Substitutions in a minibinder against a phage tail assembly protein

The target is a phage tail assembly protein from Enterobacteriaceae.

Target sequence: MEKTNENTITLNTPIKRGEQVITEITLLKPTAGTLRGVGLAAVANSDVDALIKVLPRMTIPALTPQECAAMELPDIVELAGKVIGFLSPNSAA

Starting binder: DNVNEEIAKQLFKILIKLFGPKNVKVVRKFVKLLMRSPDFEDEDVNEFRKFLEKSDISDKEKSKKLSNFRLVLRFLRWRLRKKKEEENQ

Predicted starting complex, target first:
């Protein structure tokens, strides 16, 4: 019933890029390139700096690190939780 | 001031989802505590675990809520540290 697209979130606070207003973010399944230079363990352990590095590589539209850092807490926590869910099958299953 | 009030409003929105909308009083206590003392992650997670133990939700849902609560604490602490660093520059 309350079925939503599990890989897409609606932002509580839209992101503005000049004339463009981003209201939804879709997460991509991670690839090996997604995690390059970022430790899988750091992401899985909720390391904020690691999460901010990975999110630009996993989002549509692709977020900038600056946008991730400035994002309101409800939105960034929801995105981060989904990232961890992709990388932590025990939590997702 | 205005920045701290905005962060506290954001924190309230998240915690109401984690605790449930009927738990406004508990959530308000946590918001005040965390805004003043965000560096006690393990203690605060343990208090949230005790709250969840009183609920009828599944162990899987408890684990999910605990993980999200820890994310909240880490992003809150990170955000507050960035604000403090800006004030010291």
């Amino acid at each position: 019933m309350e079925k939503t697209n599990e890989n897409t979130i609606t932002l509580n606070t839209p992101i503005k890029r000049g004339e463009q207003v981003i209201t939804e973010i879709t997460l991509l399944k991670p690839t090996a390139g997604t995690l390059r230079g970022v430790g899988l363990a750091a992401v899985a352990n909720s390391d904020v700096d690691a999460l901010i590095k990975v999110l630009p590589r996993m989002t549509i539209p692709a977020l900038t690190p600056q946008e991730c850092a400035a994002m309101e807490l409800p939105d960034i926590v929801e995105l981060a939780g989904k990232v961890i869910g992709f990388l932590s099958p025990n939590s997702a299953a | 001031d205005n920045v701290n009030e905005e962060i506290a409003k954001q924190l309230f929105k998240i915690l109401i989802k984690l605790f449930g909308p009927k738990n406004v009083k508990v959530v308000r206590k946590f918001v005040k505590l965390l805004m003043r003392s965000p560096d006690f992650e393990d203690e605060d997670v343990n208090e949230f675990r005790k709250f969840l133990e009183k609920s009828d939700i599944s162990d899987k849902e408890k684990s999910k809520k605990l993980s999200n609560f820890r994310l909240v604490l880490r992003f809150l602490r990170w955000r507050l540290r960035k604000k403090k660093e800006e004030e010291n520059q």

However plausible they look, the structures and binding effects described here are computed predictions, not measurements.

What does S67R, in helix 4 of the starting binder, do to binding?

Prediction: It is predicted to boost binding. The binder's Ser67 has no lasting contact with the target, whereas Arg67 lies against target Gly81 and Ile84 and hydrogen bonds to the Gly81 backbone. Its length probably lets it reach backbone that glycine leaves exposed. Among other shifts, binder Lys13 gains a salt bridge to target Glu72. This candidate becomes the current lead.

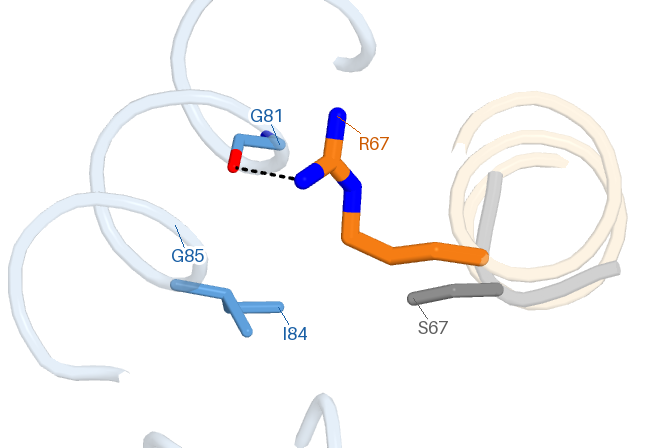
S67R near target Gly81, Ile84 and Gly85, with the old side chain in gray, the new one in orange and target residues in blue. Throughout, dashed lines are the polar contacts of just the one model drawn; some don't hold up in repeat predictions, and the text doesn't count them.

How does the current lead respond to R74M+F75L+L76A, all in helix 4?

Prediction: A large predicted loss follows. Binder Met74 cannot make arginine's hydrogen bonds to the backbone of target Asn45 and Ser46. Binder Leu75 gives up target Leu51 and Ala80 while picking up Val77, and may fill this hydrophobic patch less well than phenylalanine. Binder position 76 only grazes the target either way. The substitutions are dropped.

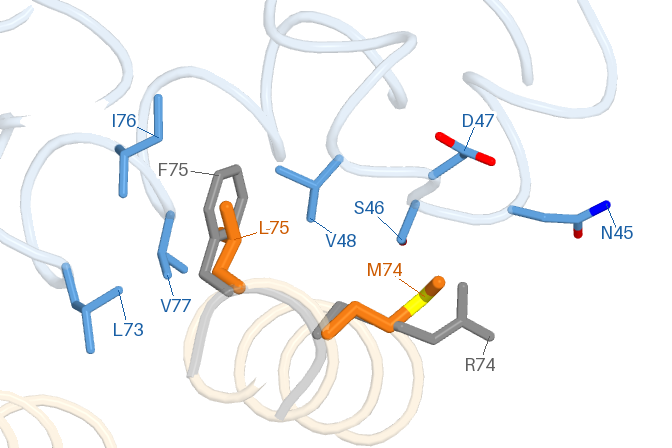
F75L and R74M near target Asn45, Ser46, Val48, Ile76 and Val77.

What happens with E6W+K17A+L71Q?

Prediction: Predicted affinity is far lower, and no reliable bound arrangement emerges. In the current lead, binder Glu6 sits near the like-charged target Glu72, binder Lys17 is peripheral, and binder Leu71 rests on target Ser46, Val77, Ala80 and Ile84. A polar glutamine on that mostly nonpolar surface is a likely cause, though it is not tested alone.

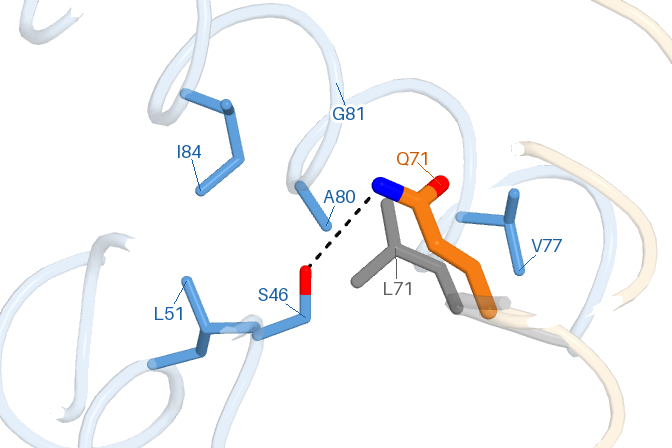
L71Q with target Ser46, Val77, Ala80 and Ile84.

Does R79K, exchanging one basic residue for another in helix 4, matter?

Prediction: The substitution is predicted to be neutral. Binder Arg79 hydrogen bonds to the backbone of target Met71; lysine does the same, also bonding to the backbone of target Ala69 and touching Leu73. Either long, positive side chain seems able to serve these carbonyls. The current lead keeps arginine.

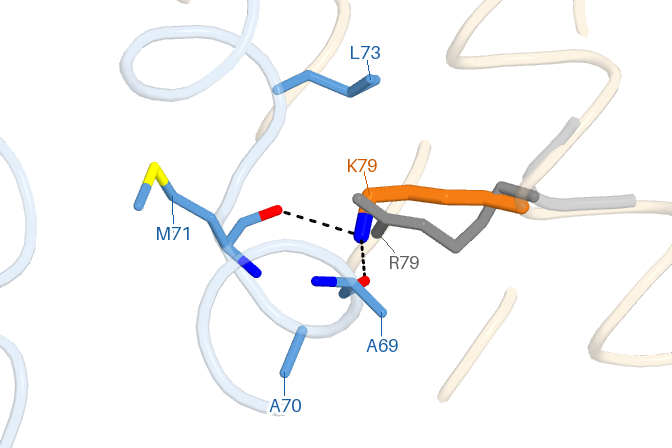
R79K beside target Ala69, Met71 and Leu73.

What is the effect of V72W+R74A+F75I in helix 4?

Prediction: This candidate is predicted to bind far worse. It cannot be placed on the target with confidence, so only the old contacts offer clues. Binder Ala74 lacks the donors that reach target Asn45 and Ser46, binder Ile75 replaces the ring lying on target Val48, Leu51, Ile76 and Ala80, and binder Trp72 adds bulk where valine meets target Val77. Any of these could contribute.

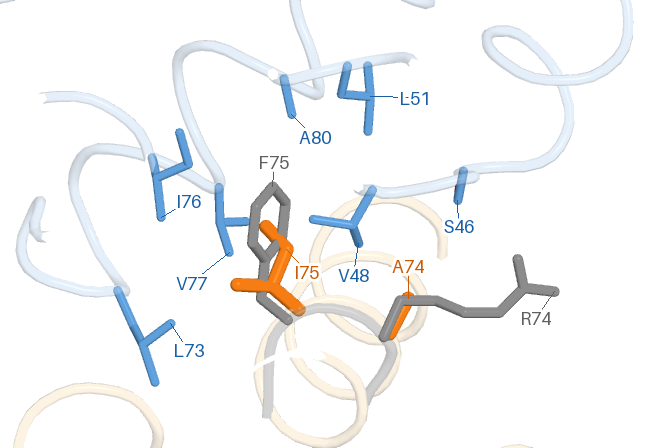
F75I and R74A with target Ser46, Val48, Leu51, Ile76 and Ala80.

How does Q10T+V72Y+F75M compare with the current lead?

Prediction: It is predicted to diminish binding sharply. In helix 1, binder Gln10 lies along target Glu72, Leu73 and Pro74 and hydrogen bonds to the Leu73 backbone; the shorter threonine holds none of these. Binder Lys13 also loses its salt bridge. Binder Tyr72 adds contact with target Pro74, while binder Met75 trades target Leu51 and Ala80 for Leu73. A new hydrogen bond from binder Asn68 to target Glu78 apparently cannot compensate.

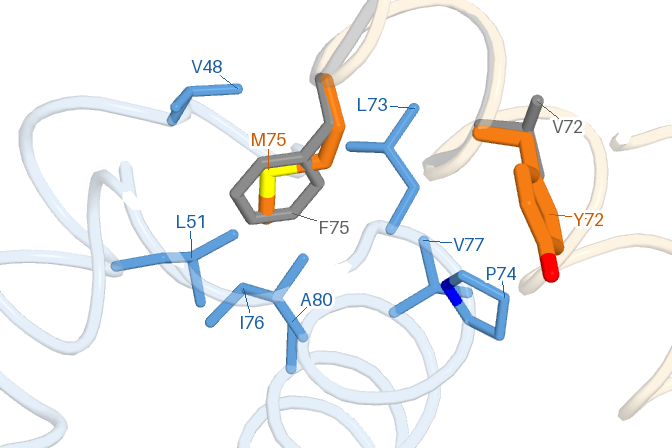
F75M and V72Y near target Val48, Leu51, Pro74, Ile76 and Val77.

What should be expected of R67M+N68Q+R74Y in helix 4?

Prediction: Predicted affinity is lower. Packing largely survives, with binder Met67 on target Gly81 and Ile84, binder Gln68 on target Val77, and binder Tyr74 on target Ser46. What disappears is the arginines' hydrogen bonding to the target backbone at Gly81, Asn45 and Ser46. This suggests that covering the same surface does not replace those bonds or the positive charge.

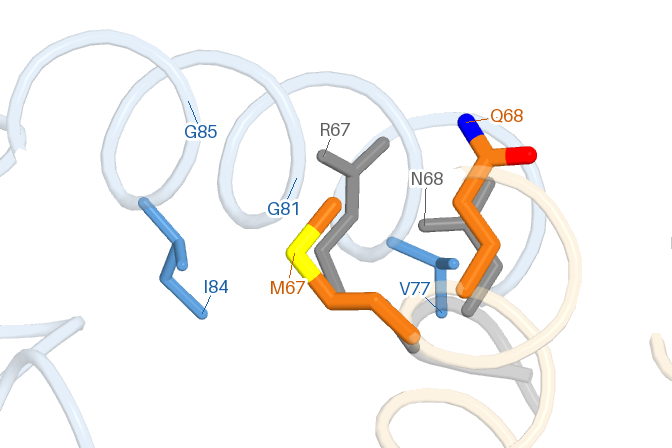
R67M and N68Q beside target Val77, Gly81 and Ile84.

How does I14V+S63R+L71I affect binding?

Prediction: The result is a predicted gain. In helix 1, binder Val14 keeps target Pro74 and Val77 and adds Leu73. In helix 4, binder Ile71 stays on target Val77, Ala80 and Ile84 but leaves the polar Ser46. Binder position 63 makes no persistent contact before or after, and binder Phe75 loses target Ala80. The hydrophobic surfaces may fit together better, but the contacts do not single out a cause. All three substitutions join S67R in the current lead.

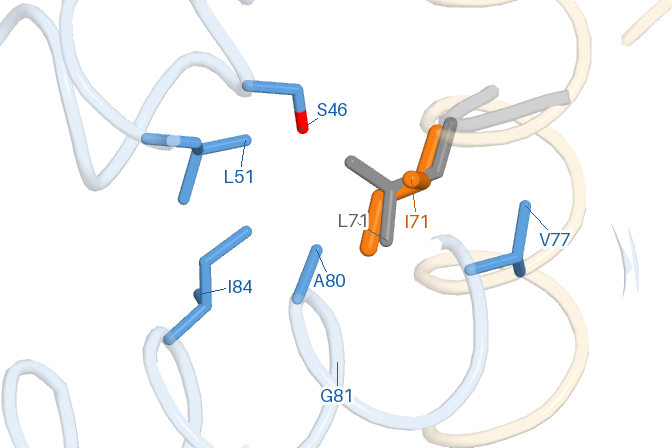
L71I among target Ser46, Val77, Ala80 and Ile84.

What does R79K do in this new background?

Prediction: Predicted affinity is essentially unchanged. Arginine and lysine at binder position 79 both hydrogen bond to the backbone of target Ala69 and Met71, which probably explains the tolerance. Lysine adds contact with target Leu73, while binder Asn68 slips off target Val77. Arginine stays.

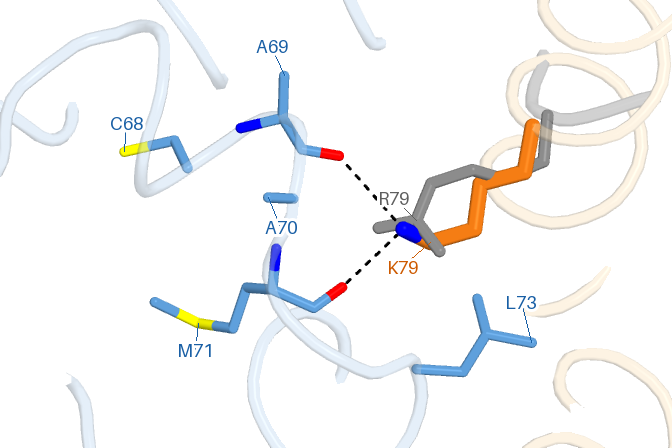
R79K with target Cys68, Ala69, Met71 and Leu73.

What follows from I7L+Q10G+K13G, all in helix 1?

Prediction: The combination is predicted to be deleterious. Binder Leu7 sits more firmly on target Leu73 than isoleucine does, but the glycines only brush the target. The hydrogen bond to the target's Leu73 backbone and the salt bridge to its Glu72 both vanish. Glycine's flexibility may also weaken the helix.

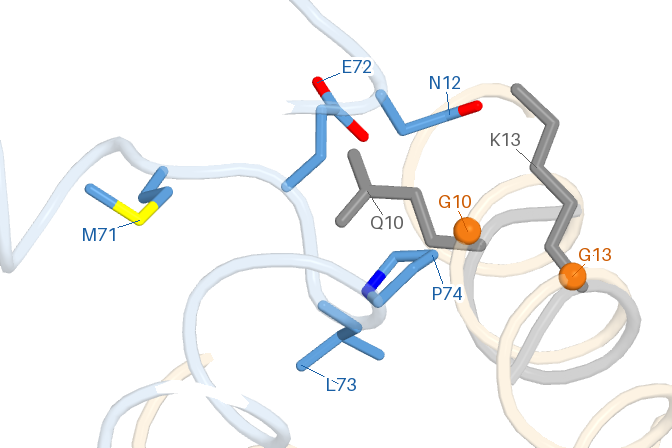
Q10G and K13G opposite target Glu72, Leu73 and Pro74.

How does a candidate carrying K17P+I71N+R79V fare?

Prediction: It is predicted to bind much worse, and the modelled complex is too uncertain to interpret. Binder Asn71 brings an amide to the site facing target Val77, Ala80 and Ile84. The side chain of binder Val79 cannot hydrogen bond to target Ala69 or Met71. Binder Lys17 scarcely meets the target, but proline there could distort helix 1. These possible costs cannot be separated.

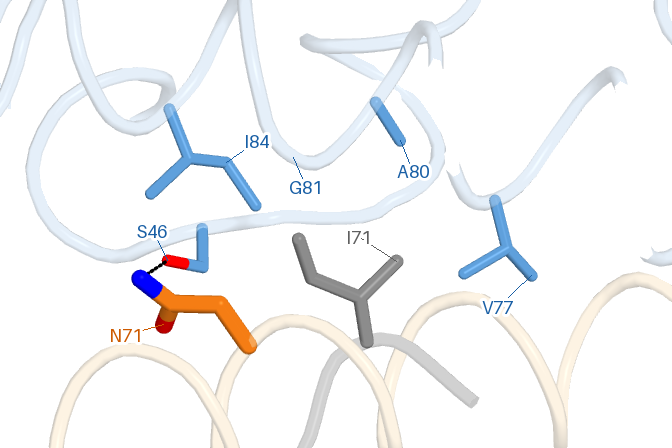
I71N with target Val77, Ala80 and Ile84.

What does K13R alone do in helix 1?

Prediction: No appreciable change in binding is predicted. Like lysine, binder Arg13 forms a salt bridge with target Glu72 and leans on target Pro74. A positive charge on a long side chain appears sufficient here. The current lead retains lysine.

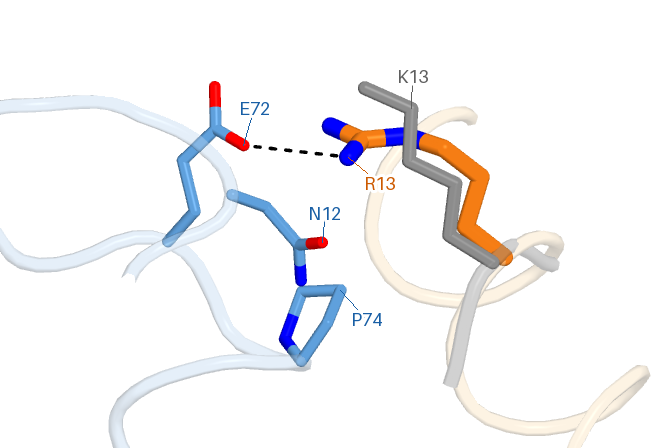
K13R beside target Asn12, Glu72 and Pro74.

What is the consequence of V72G in helix 4?

Prediction: It is predicted to be neutral. Binder Val72 rests against target Val77, which glycine hardly reaches. Elsewhere, binder Lys17 gains a salt bridge to target Glu78, and binder Gln10 and Arg79 gain contact with target Pro74 and Leu73, respectively. Either the valine contributes little or these shifts offset its removal. The substitution is not kept.

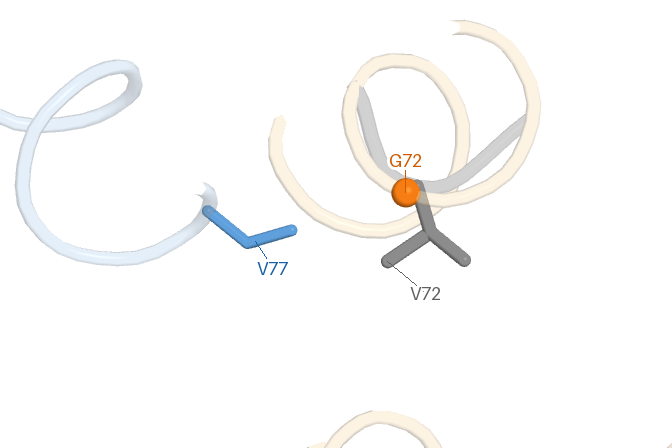
V72G next to target Val77.

How does R63H+R67F+I71F in helix 4 change binding?

Prediction: The predicted loss is large. Binder His63, like the arginine it replaces, has no stable contact. Binder Phe67 keeps target Ile84 but loses both packing and hydrogen bonding at Gly81. Binder Phe71 leaves target Ile84 and reaches Ser46 and Leu51, while binder Phe75 loses that same Leu51. The new ring at binder position 71 may be crowding its neighbor.

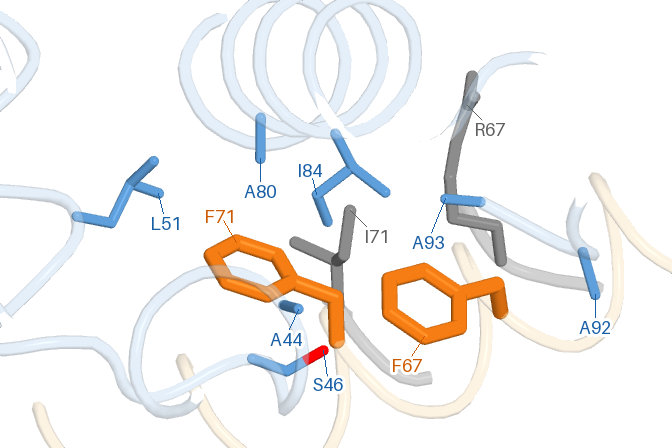
I71F and R67F near target Ser46, Leu51, Ala80 and Ile84.

Where does K60E+F75L+R79Q, also in helix 4, stand against the current lead?

Prediction: Its predicted affinity is much lower. Binder Leu75 keeps target Val48 and Ile76 but exchanges Leu51 for Leu73 and Val77. Binder Gln79 touches target Leu73 and loses the backbone hydrogen bonds to Ala69 and Met71, perhaps for lack of reach. Binder position 60 has no regular contact in either form, although glutamate might be unfavorable toward a site rich in acidic residues.

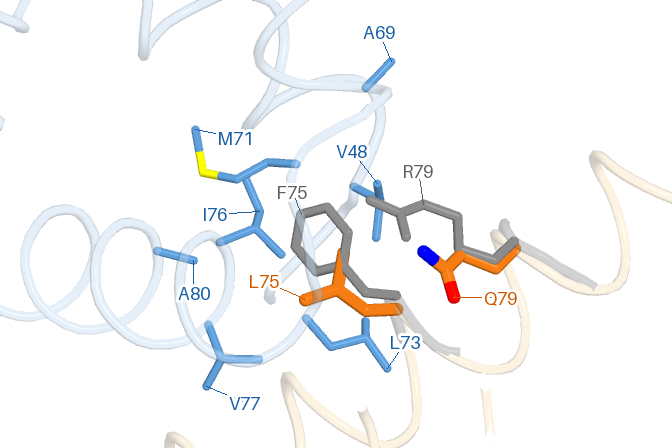
F75L and R79Q with target Val48, Ala69, Met71, Leu73 and Ile76.

What comes of Q10E+K13A+N68Y?

Prediction: This set is predicted to diminish binding. Binder Glu10 preserves the hydrogen bond to the target's Leu73 backbone but places a negative charge by its Glu72, just as binder Ala13 removes the salt bridge there. Binder position 68 shifts from target Val77 to Gly81 on becoming tyrosine, possibly displacing binder Arg67, which loses its hold on that glycine. Binder Arg79 also loses its bond to target Ala69.

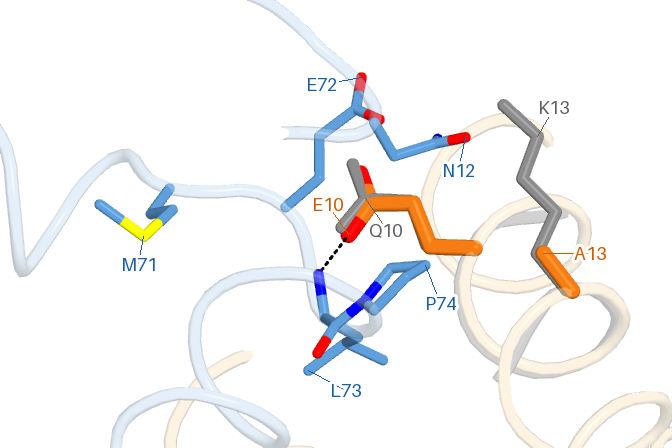
Q10E and K13A near target Glu72, Leu73 and Pro74.

How does the current lead respond to K13R+L33G+R67F?

Prediction: The candidate is predicted to bind worse. Binder Arg13 keeps the salt bridge to target Glu72 and is neutral alone, which points to the other substitutions. Binder Phe67 touches target Ile84 but cannot hydrogen bond to Gly81. Binder position 33, in helix 2, has no sustained target contact, though glycine there could loosen the fold.

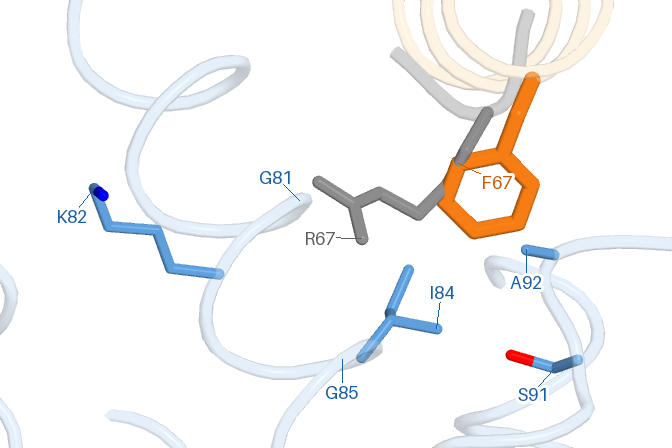
R67F beside target Gly81, Ile84 and Gly85.

The best design overall carries I14V+S63R+S67R+L71I and is predicted to bind better than the starting binder, with a confidently modelled interface.

Final binder: DNVNEEIAKQLFKVLIKLFGPKNVKVVRKFVKLLMRSPDFEDEDVNEFRKFLEKSDISDKEKRKKLRNFRIVLRFLRWRLRKKKEEENQ

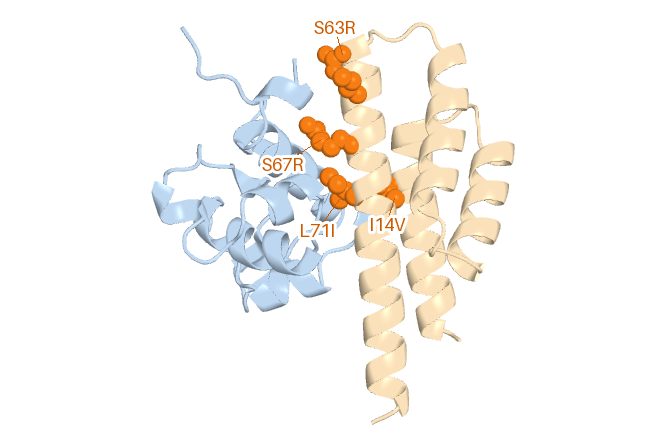
The final complex, with the target in pale blue, the binder in pale orange and side chains that differ from the start as orange spheres.

The predictions favor a hydrophobic center on binder helix 4. Position 71 suits isoleucine or leucine against target Val77, Ala80 and Ile84, and position 75 suits phenylalanine against target Val48, Leu51 and Ile76. Binder Trp78, never varied, covers target Val48, Ile52 and Ala69 and hydrogen bonds to Asp49.

Around that center, they favor long, positive side chains that bond to the target backbone: binder Arg67 to target Gly81, binder Arg74 to target Asn45, and arginine or lysine at binder position 79 to target Ala69 and Met71. Only S67R shows a predicted gain in isolation. On helix 1, they favor binder Gln10 at the target's Leu73 backbone, lysine or arginine at binder position 13 opposite target Glu72, and a branched hydrophobic residue at binder position 14.

The predictions argue against polar or aromatic residues at binder position 71, replacing binder Phe75, removing the side chains that bond to the target backbone, and making the binder more negative near target Glu72. Each of these cautions is inferred from candidates with several substitutions at once.